# Mutating an antibody Fv against a bacterial nucleotidyltransferase

The target was a bacterial nucleotidyltransferase, or possibly one domain of it, and the binder was an antibody Fv. All structures were modeled, so every effect on binding is a prediction rather than a measurement.

Target sequence: MTKQEAVLRQMSRAVVRLGDALAQEETEFMRDSAIQRFEFTLDLAWKAVKALLQGKGIACYSPKDCFREAYQQGWIDYDEYWLEMVDLRNLTVHTYKDELARKVYAELPQCLTHLQSLLKSLEHEIQKPPSAANA

Starting design: VH: QVQLQQPGAELVRPGASVKLSCKASGYTFDRAVINWFKQRPDQGLEWIGRINPNTEITHYNQKFKDKAILTVDRSSSTAYMQLSSLTSEDSAVYYCTRRPIGSPSDDKDIYWGQGTSVTVSS VL: DVVMTQTPLSLPVSLGDQASISCRSSQTLLSPVEADQLHWYLQKPGQSPKLLIYKASERKSGVPDRFSGSGSGTDFTLKISRVEAEDLGVYFCSQKFDYSYTFGGGTKLEIK

Predicted complex (target, then binder):
């Protein structure tokens, strides 16, 4: 198993677990759980992007930088929401306040959709045969 | 029908502040980003910044970081832009716009308000 | 920052003429997945801007086919094959690069 395959497996599991939490009835406990799973899943997502880029000889050094590079690789659409999810993740340190926790939780279904789409793109990318040069 | 209602004009004195409103209707306010633009006849259009109405996360053009503050009132579906320390260079038409959040999020679905003409004079 | 340079600043025409407006960016707008992130707007006096062309060449629904956009990279052109009175106003290009907007200075299309 390659390093890229291992990190994508971790991301895949995290995406499933986030989806499971969002499928449950919203309670204070489930909301806190979903927020924690989002934090972990987003961290894995940009690290997975970073790992695949390293395999192409491309470096990225921050979550936003890595998502910008993912766009350049065609792995995600031109969507500012990728950068906003990073800002949302940074807000989660303040979700001890119930009002903010509810606001963050309300974004998580859209975050899940984006993260599922990225996972599919990265899984497809890792399974591509090496490009043959055309003559 | 998407609507963004802006006051037609504001007359203000130099050094004062003004708070411009943009009242939205005809769509889910929390599911669209509000962008603000400045237009002077001799300087064209400039982007000021954007705000996500649900999270209140903002992004600003560096030129306007110390000039503009973007806020929302979700209960009234209204976006606000406060402009401070007004000078004659702030005399312009200010537009709010909305575009949906989500994939694909494309400017082809952008809706422009009618604009507020701000005049800064002594 | 991406700078958008638009020419000409004023374009006098007679009705029925062909018109051509140029927009040049200081950086390439190319994407491996999408067309360029360059858009064209028309603003009539007293009105807000209206989108005509997105992604360099795609007409927005309801825009007449006499409007066409072309170009890639740094050089973009809007053409109007037969100018009508309703086409008069100020045209400008815009781009969204790194999720920030910049605009060309505008071209006033007016009667000679």
């Amino acid at each position: 198993m390659t390093k890229q395959e291992a990190v994508l497996r971790q991301m895949s599991r995290a995406v499933v677990r986030l989806g499971d939490a969002l499928a449950q009835e919203e309670t204070e406990f489930m909301r806190d759980s979903a927020i924690q799973r989002f934090e972990f899943t987003l961290d894995l997502a940009w690290k997975a992007v970073k790992a695949l880029l390293q395999g192409k000889g491309i470096a990225c050094y921050s979550p936003k930088d890595c998502f910008r590079e993912a766009y350049q690789q065609g792995w995600i659409d031109y969507d500012e929401y990728w950068l906003e999810m990073v800002d949302l993740r940074n807000l989660t340190v303040h979700t001890y306040k119930d009002e903010l926790a509810r606001k963050v939780y309300a974004e998580l279904p859209q975050c899940l959709t984006h993260l599922q789409s990225l996972l599919k793109s990265l899984e497809h990318e890792i399974q591509k045969p090496p490009s043959a040069a055309n003559a | 029908q998407v609507q963004l209602q802006q006051p037609g004009a504001e007359l203000v004195r130099p050094g004062a502040s003004v708070k411009l409103s943009c009242k939205a209707s005809g769509y889910t306010f929390d599911r669209a980003v509000i962008n603000w633009f400045k237009q002077r006849p001799d300087q064209g259009l400039e982007w000021i910044g954007r705000i996500n109405p649900n999270t209140e996360i903002t992004h600003y053009n560096q030129k306007f970081k110390d000039k503009a503050i973007l806020t929302v009132d979700r209960s009234s579906s209204t976006a606000y832009m406060q402009l401070s320390s007004l000078t004659s260079e702030d005399s312009a038409v200010y537009y709010c716009t909305r575009r949906p959040i989500g994939s694909p999020s494309d400017d082809k679905d952008i809706y422009w308000g009618q604009g507020t003409s701000v005049t800064v004079s002594s | 920052d991406v700078v958008m340079t638009q020419t000409p600043l004023s374009l006098p025409v007679s009705l029925g003429d062909q018109a051509s407006i140029s927009c040049r960016s200081s950086q390439t707008l190319l994407s491996p997945v999408e067309a360029d992130q360059l858009h064209w707007y028309l603003q009539k006096p007293g009105q807000s801007p209206k989108l005509l062309i997105y992604k360099a060449s795609e007409r927005k629904s309801g825009v007449p086919d006499r409007f066409s956009g072309s170009g890639s990279g740094t050089d973009f052109t809007l053409k109007i094959s037969r100018v009508e009175a309703e086409d008069l106003g100020v045209y400008f290009c815009s781009q969204k690069f790194d999720y920030s907007y910049t605009f060309g200075g505008g071209t006033k299309l007016e009667i000679k």

The prefixes H: and L: mark the binder's heavy and light chains, and unprefixed residues belong to the target. Numbering is sequential along each chain.

The starting Fv lay against a mostly helical, largely acidic surface. H:R50 formed salt bridges with E80 and E84, H:R99 and L:K96 with E80, and H:R31 with E107. With the charges reversed, L:D98 paired with R68 and H:E56 with K103. In CDR-H2, H:N54 hydrogen-bonded to E107 and the K103 backbone, while H:I57 rested on D87 and L91. Several light-chain residues gathered around Y78.

Each mutant was built from, and compared with, the best design so far, called the incumbent.

## 1. H:T55V + L:V33L

For the H:T55V + L:V33L mutant, the predicted affinity improved. H:T55 had rested against E107, whereas the similarly shaped but nonpolar valine met L88, L91 and K103. In CDR-L1, the longer L:L33 settled against Y71, which valine had only grazed. Better hydrophobic packing at either site could explain the gain. This mutant became the incumbent.

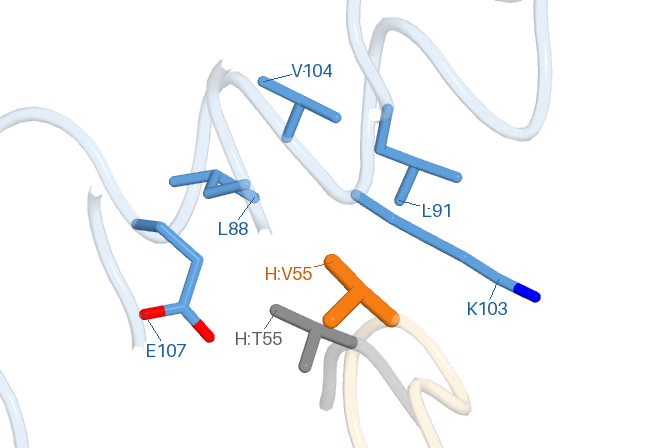
H:T55V with the old side chain in gray, the new one in orange, and target residues including L88, L91, K103 and E107 in blue. Throughout, dashed lines are the polar contacts of just the one model drawn; the discussion ignores those that don't recur across predictions.

## 2. L:S31F + L:Y99N

Introduced into the incumbent, L:S31F + L:Y99N was a setback for predicted binding. L:F31 traded serine's hydrogen bond to Q72 for packing against R68 and Q72. In CDR-L3, L:N99 still touched E80 and L83 but lacked tyrosine's packing on E84 and its hydrogen bonds to D87 and the L83 and E84 backbone. Asparagine was probably too short, though either mutation could have been responsible.

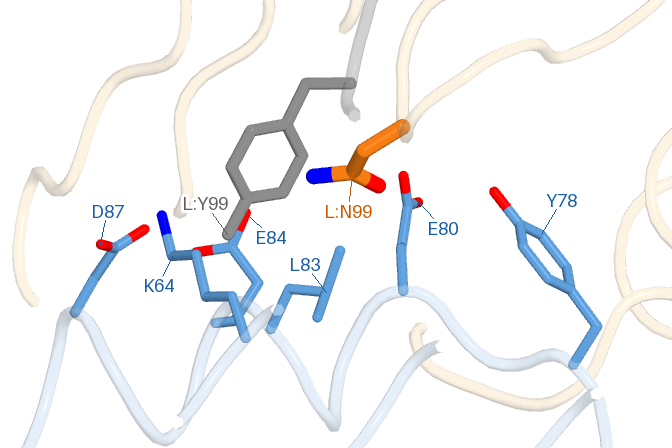
L:Y99N with target residues including E80, L83, E84 and D87.

## 3. H:R50Y + H:S103T

In the H:R50Y + H:S103T mutant, the binder's modeled hold on the target was far weaker. Tyrosine kept contact with E84, including a hydrogen bond, but could not replace arginine's salt bridges to E80 and E84. Position H:103 only brushed D79 before and after, so the lost positive charge was the likelier cause.

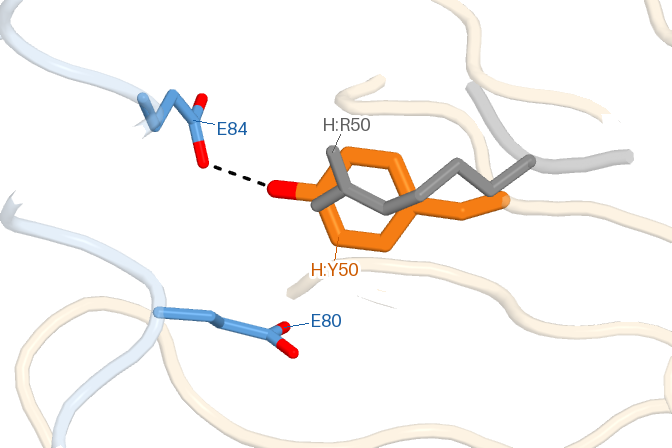
H:R50Y with target residues E80 and E84.

## 4. H:N54T

For H:N54T, the computed affinity declined sharply. Threonine kept a hydrogen bond to E107 and lay against it, but gave up asparagine's packing and backbone hydrogen bond at K103. Elsewhere, H:R31 gained a hydrogen bond to Q110 and L:L33 left Y71. The longer amide seemed able to span K103 and E107 where a hydroxyl could not.

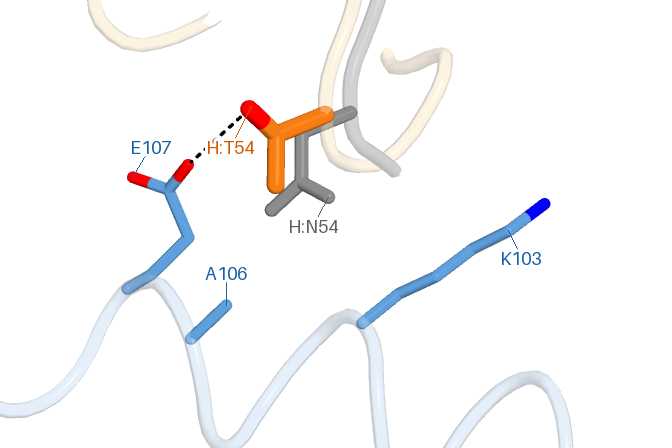
H:N54T with target residues K103, A106 and E107.

## 5. L:P32M + L:D98N

Introducing L:P32M + L:D98N was a large setback for predicted binding. L:P32 had scarcely reached Q72, while L:D98 had formed a salt bridge with R68. The mutant could not be placed reliably on the target, so its contacts were unknown. Neutralizing the aspartate was a plausible cause, as was loosening CDR-L1 by removing a proline.

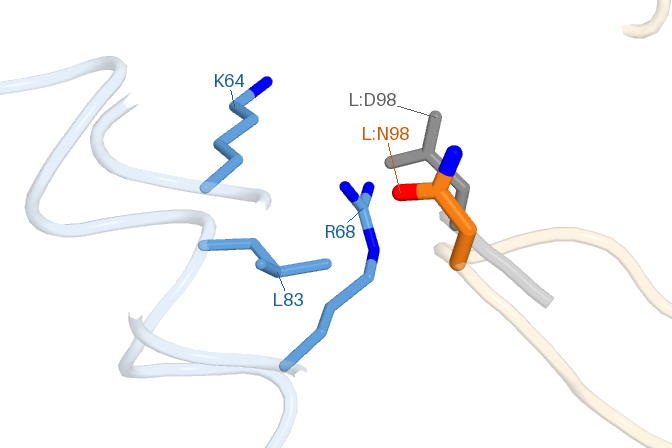
L:D98N with target residues K64, R68 and L83.

## 6. H:V55K + L:D98Q

With H:V55K + L:D98Q, the binder's hold was predicted to be far weaker. No trustworthy pose emerged. Judging from the incumbent, lysine put a charge where valine had met L88, L91 and the positive K103, and glutamine removed the charge that paired with R68. Either could have been costly.

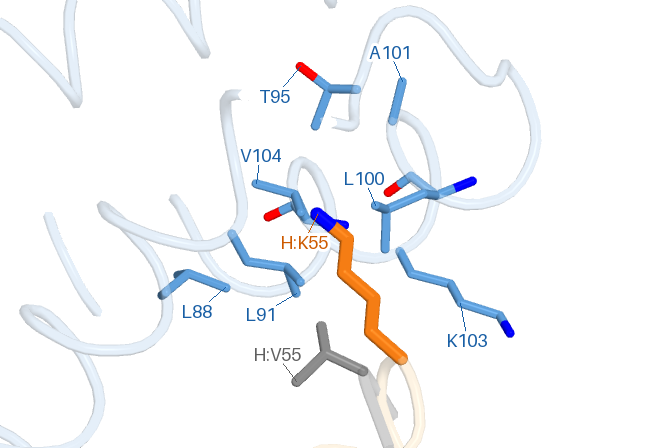
H:V55K laid onto the earlier design's pose, with target residues including L88, L91 and K103.

## 7. H:S105T + L:D98N

For H:S105T + L:D98N, the predicted affinity fell steeply. L:N98 lost the salt bridge and only skimmed R68 and L83, while H:T105 lost serine's faint contact with Y78. L:E34 paired with R68 instead without rescuing the mutant, which suggested that the placement of the negative charge mattered.

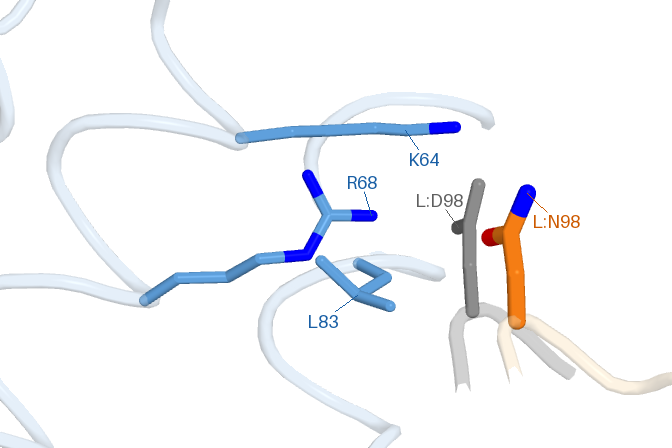
L:D98N shown alongside the target's K64, R68 and L83.

## 8. H:R99D + H:S103D

Introduced into CDR-H3, H:R99D + H:S103D set predicted binding back. H:R99 had formed a salt bridge with E80, but aspartate found no lasting partner. Position H:103 exchanged a glancing contact with D79 for one with Q110. Added negative charge probably suited this acidic surface poorly, although the two effects were not separated.

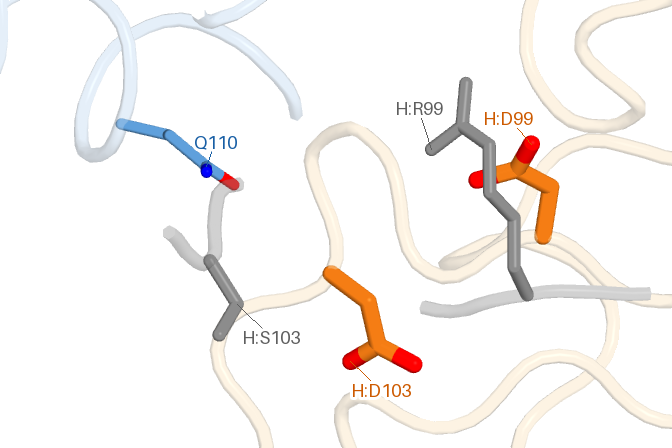
H:S103D and H:R99D with target residue Q110, the old binder laid onto the new pose.

## 9. H:P104D

In the H:P104D mutant, the modeled hold on the target was weaker. Proline had rested on D77, whereas aspartate made no stable contact. L:L33 also came away from Y71, and L:Y99 lost its hydrogen bond to D87. Repulsion from the acidic D77 and D79 was a possible explanation.

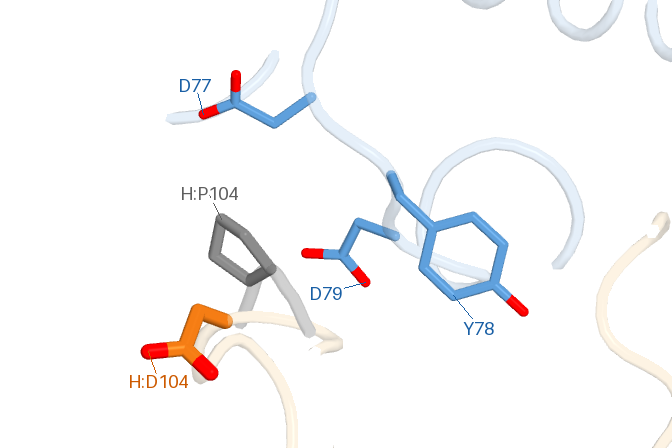
H:P104D with target residues D77, Y78 and D79.

## 10. H:I57K + L:S31K

For H:I57K + L:S31K, the computed affinity declined greatly. H:I57 had lain against D87 and L91, and L:S31 had hydrogen-bonded to Q72. The mutant had no dependable pose to compare. Lysine may have fitted poorly beside the nonpolar L91, or near the positive R68, despite the many acids on this surface.

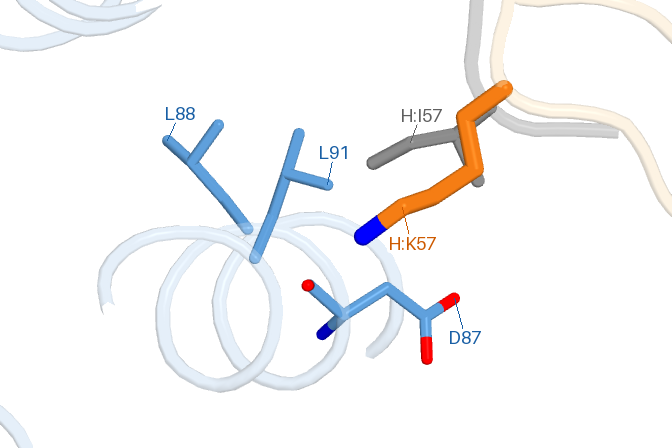
H:I57K laid onto the earlier design's pose, with target residues D87, L88 and L91.

## 11. L:D98T

Introduced alone, L:D98T was a major setback for predicted binding. Threonine lay against R68 and L83, and its backbone hydrogen-bonded to Y78, but the salt bridge was gone. New hydrogen bonds from CDR-H3 to Q110 and Y78 did not compensate. This single mutation gave the clearest evidence that R68 favored a carboxylate at L:98.

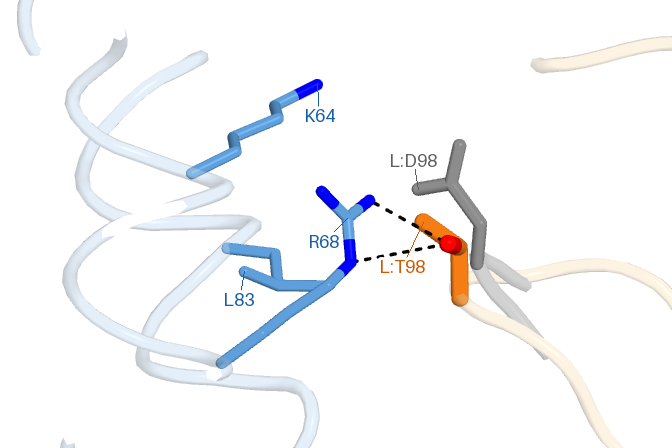
L:D98T with target residues K64, R68 and L83.

## 12. H:P104S + H:K108N

In the H:P104S + H:K108N mutant, the binder's predicted hold was stronger. Serine gave up proline's packing on D77 and just grazed D79, and position H:108 had no steady contact before or after. Packing appeared between H:S105 and Y78, H:I57 and E84, and H:R50 and E80. However, the H:R50–E84 and L:K96–E80 salt bridges disappeared, as did L:L33's packing on Y71.

These mixed changes did not clearly explain the gain. They did suggest that H:P104D had suffered more from its charge than from losing proline. This mutant became the incumbent.

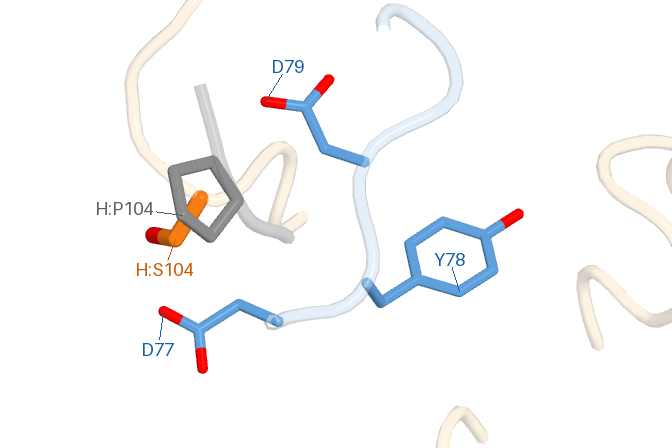
H:P104S with target residues D77, Y78 and D79.

## 13. H:R50Y + L:Y99S

For H:R50Y + L:Y99S, the predicted affinity dropped far below the incumbent's. There, H:R50 had paired with E80, and L:Y99 had covered Y78, D79, E80 and L83. The mutant's pose was too uncertain to read, but removing both a charge and an aromatic ring around E80 plausibly undermined that patch.

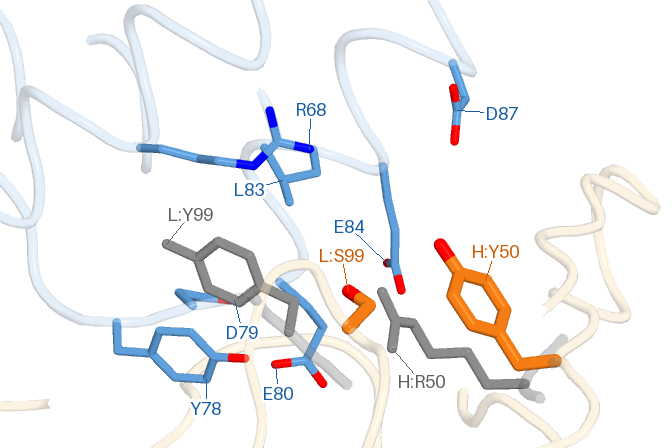
L:Y99S and H:R50Y with target residues including Y78, D79, E80, L83 and E84.

## 14. L:Q37I

Introduced into CDR-L1, L:Q37I was an improvement for predicted binding. Both side chains lay against Y78, but the pose shifted. L:L30 came onto Y71 and Q72, and H:R50 regained its salt bridge to E84, while CDR-H2 lost some packing on E80, E84 and E107. Nonpolar isoleucine may have suited the Y78 ring better and helped reseat the loop. This mutant became the incumbent.

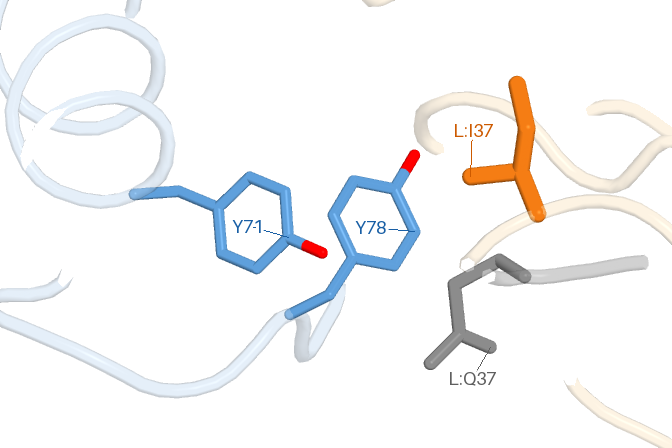
L:Q37I with target residues Y71 and Y78.

## 15. L:L33R

In the L:L33R mutant, the modeled hold was essentially unchanged. Leucine had touched Y71 and Q72, while arginine stayed on Y71 and added backbone-mediated hydrogen bonds with it. CDR-L3 gained contacts with Y78, but L:L30 left Y71 and Q72, and the H:R50–E84 salt bridge broke. Gains and losses apparently balanced, and the incumbent was kept.

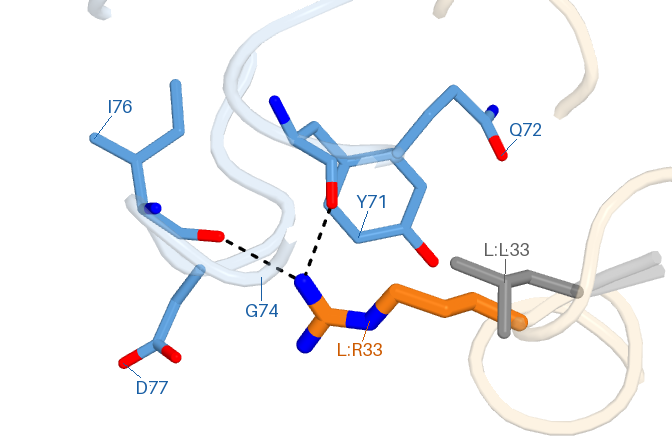
L:L33R with target residues including Y71 and Q72.

## 16. H:G102R + L:Y99F

For H:G102R + L:Y99F, the computed affinity declined. Phenylalanine preserved the packing on E80, L83 and E84 but lost the hydrogen bonds to D87 and the L83 and E84 backbone. H:R102 only brushed Q110, where glycine had also lightly touched D79 and H114. The missing hydroxyl was a likely cause, though replacing glycine could also have strained CDR-H3.

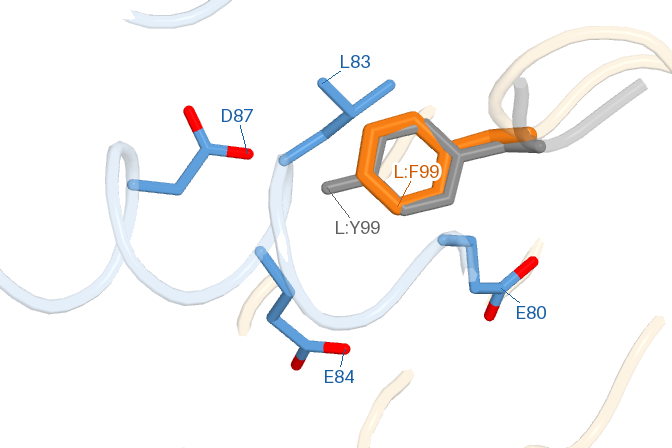
L:Y99F with target residues E80, L83, E84 and D87.

## 17. H:R50A

Introduced into the incumbent, H:R50A was a severe setback for predicted binding. Alanine made no lasting contact, leaving E80 and E84 without their salt bridges to this position. H:N52 also lost its packing on E84, and L:D36 on Y71. Together with the tyrosine mutants, this pointed to a need for a long, positive side chain.

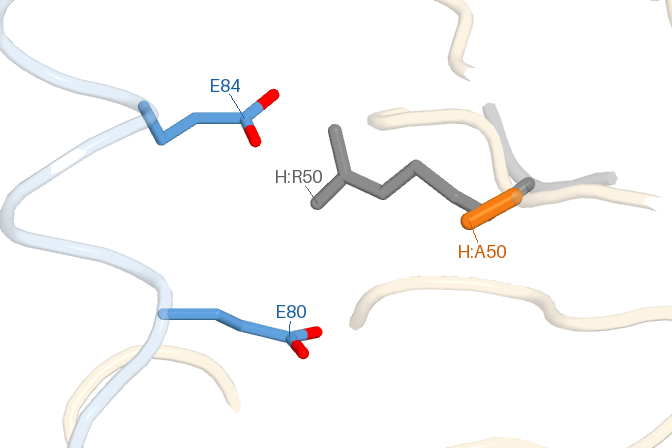
H:R50A with target residues E80 and E84.

## The resulting design and what the target wanted

Mutant 14 was the best overall, with predicted binding far better than the start. It carried H:T55V + H:P104S + H:K108N + L:V33L + L:Q37I.

Final design: VH: QVQLQQPGAELVRPGASVKLSCKASGYTFDRAVINWFKQRPDQGLEWIGRINPNVEITHYNQKFKDKAILTVDRSSSTAYMQLSSLTSEDSAVYYCTRRPIGSSSDDNDIYWGQGTSVTVSS VL: DVVMTQTPLSLPVSLGDQASISCRSSQTLLSPLEADILHWYLQKPGQSPKLLIYKASERKSGVPDRFSGSGSGTDFTLKISRVEAEDLGVYFCSQKFDYSYTFGGGTKLEIK

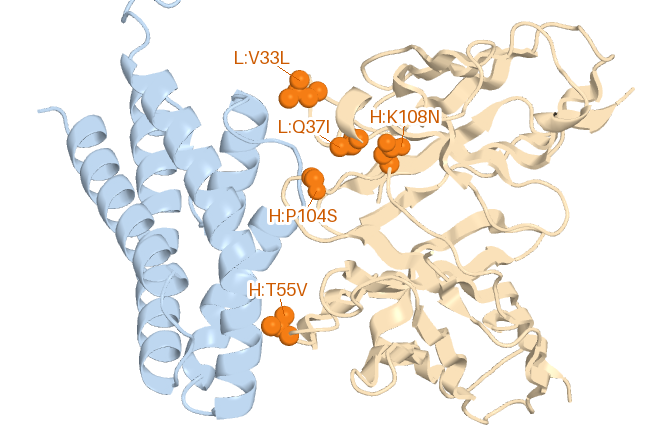
The final complex, with the target in pale blue, the binder in pale orange and side chains that differ from the start as orange spheres.

The predictions favored charges matched to local partners: arginine at H:50 facing E80 and E84, aspartate at L:98 facing R68, and probably arginine at H:99 facing E80. They also favored asparagine at H:54, spanning K103 and E107. Tyrosine seemed best at L:99, offering both a ring and a hydroxyl, although it was never mutated alone.

Around these anchors, the preferred design placed nonpolar side chains at L:37 against Y78 and at H:55 and H:57 near L88 and L91. Of these, only L:I37 was tested in isolation. Position L:33 accepted either leucine or arginine against Y71, and the neutral H:S104 and H:N108 were supported only as a pair.

The predictions argued against neutralizing the anchoring charges, shortening H:N54 or adding aspartates to CDR-H3. Less certainly, they also disfavored lysine beside the target's L88 and L91, however acidic the surrounding surface.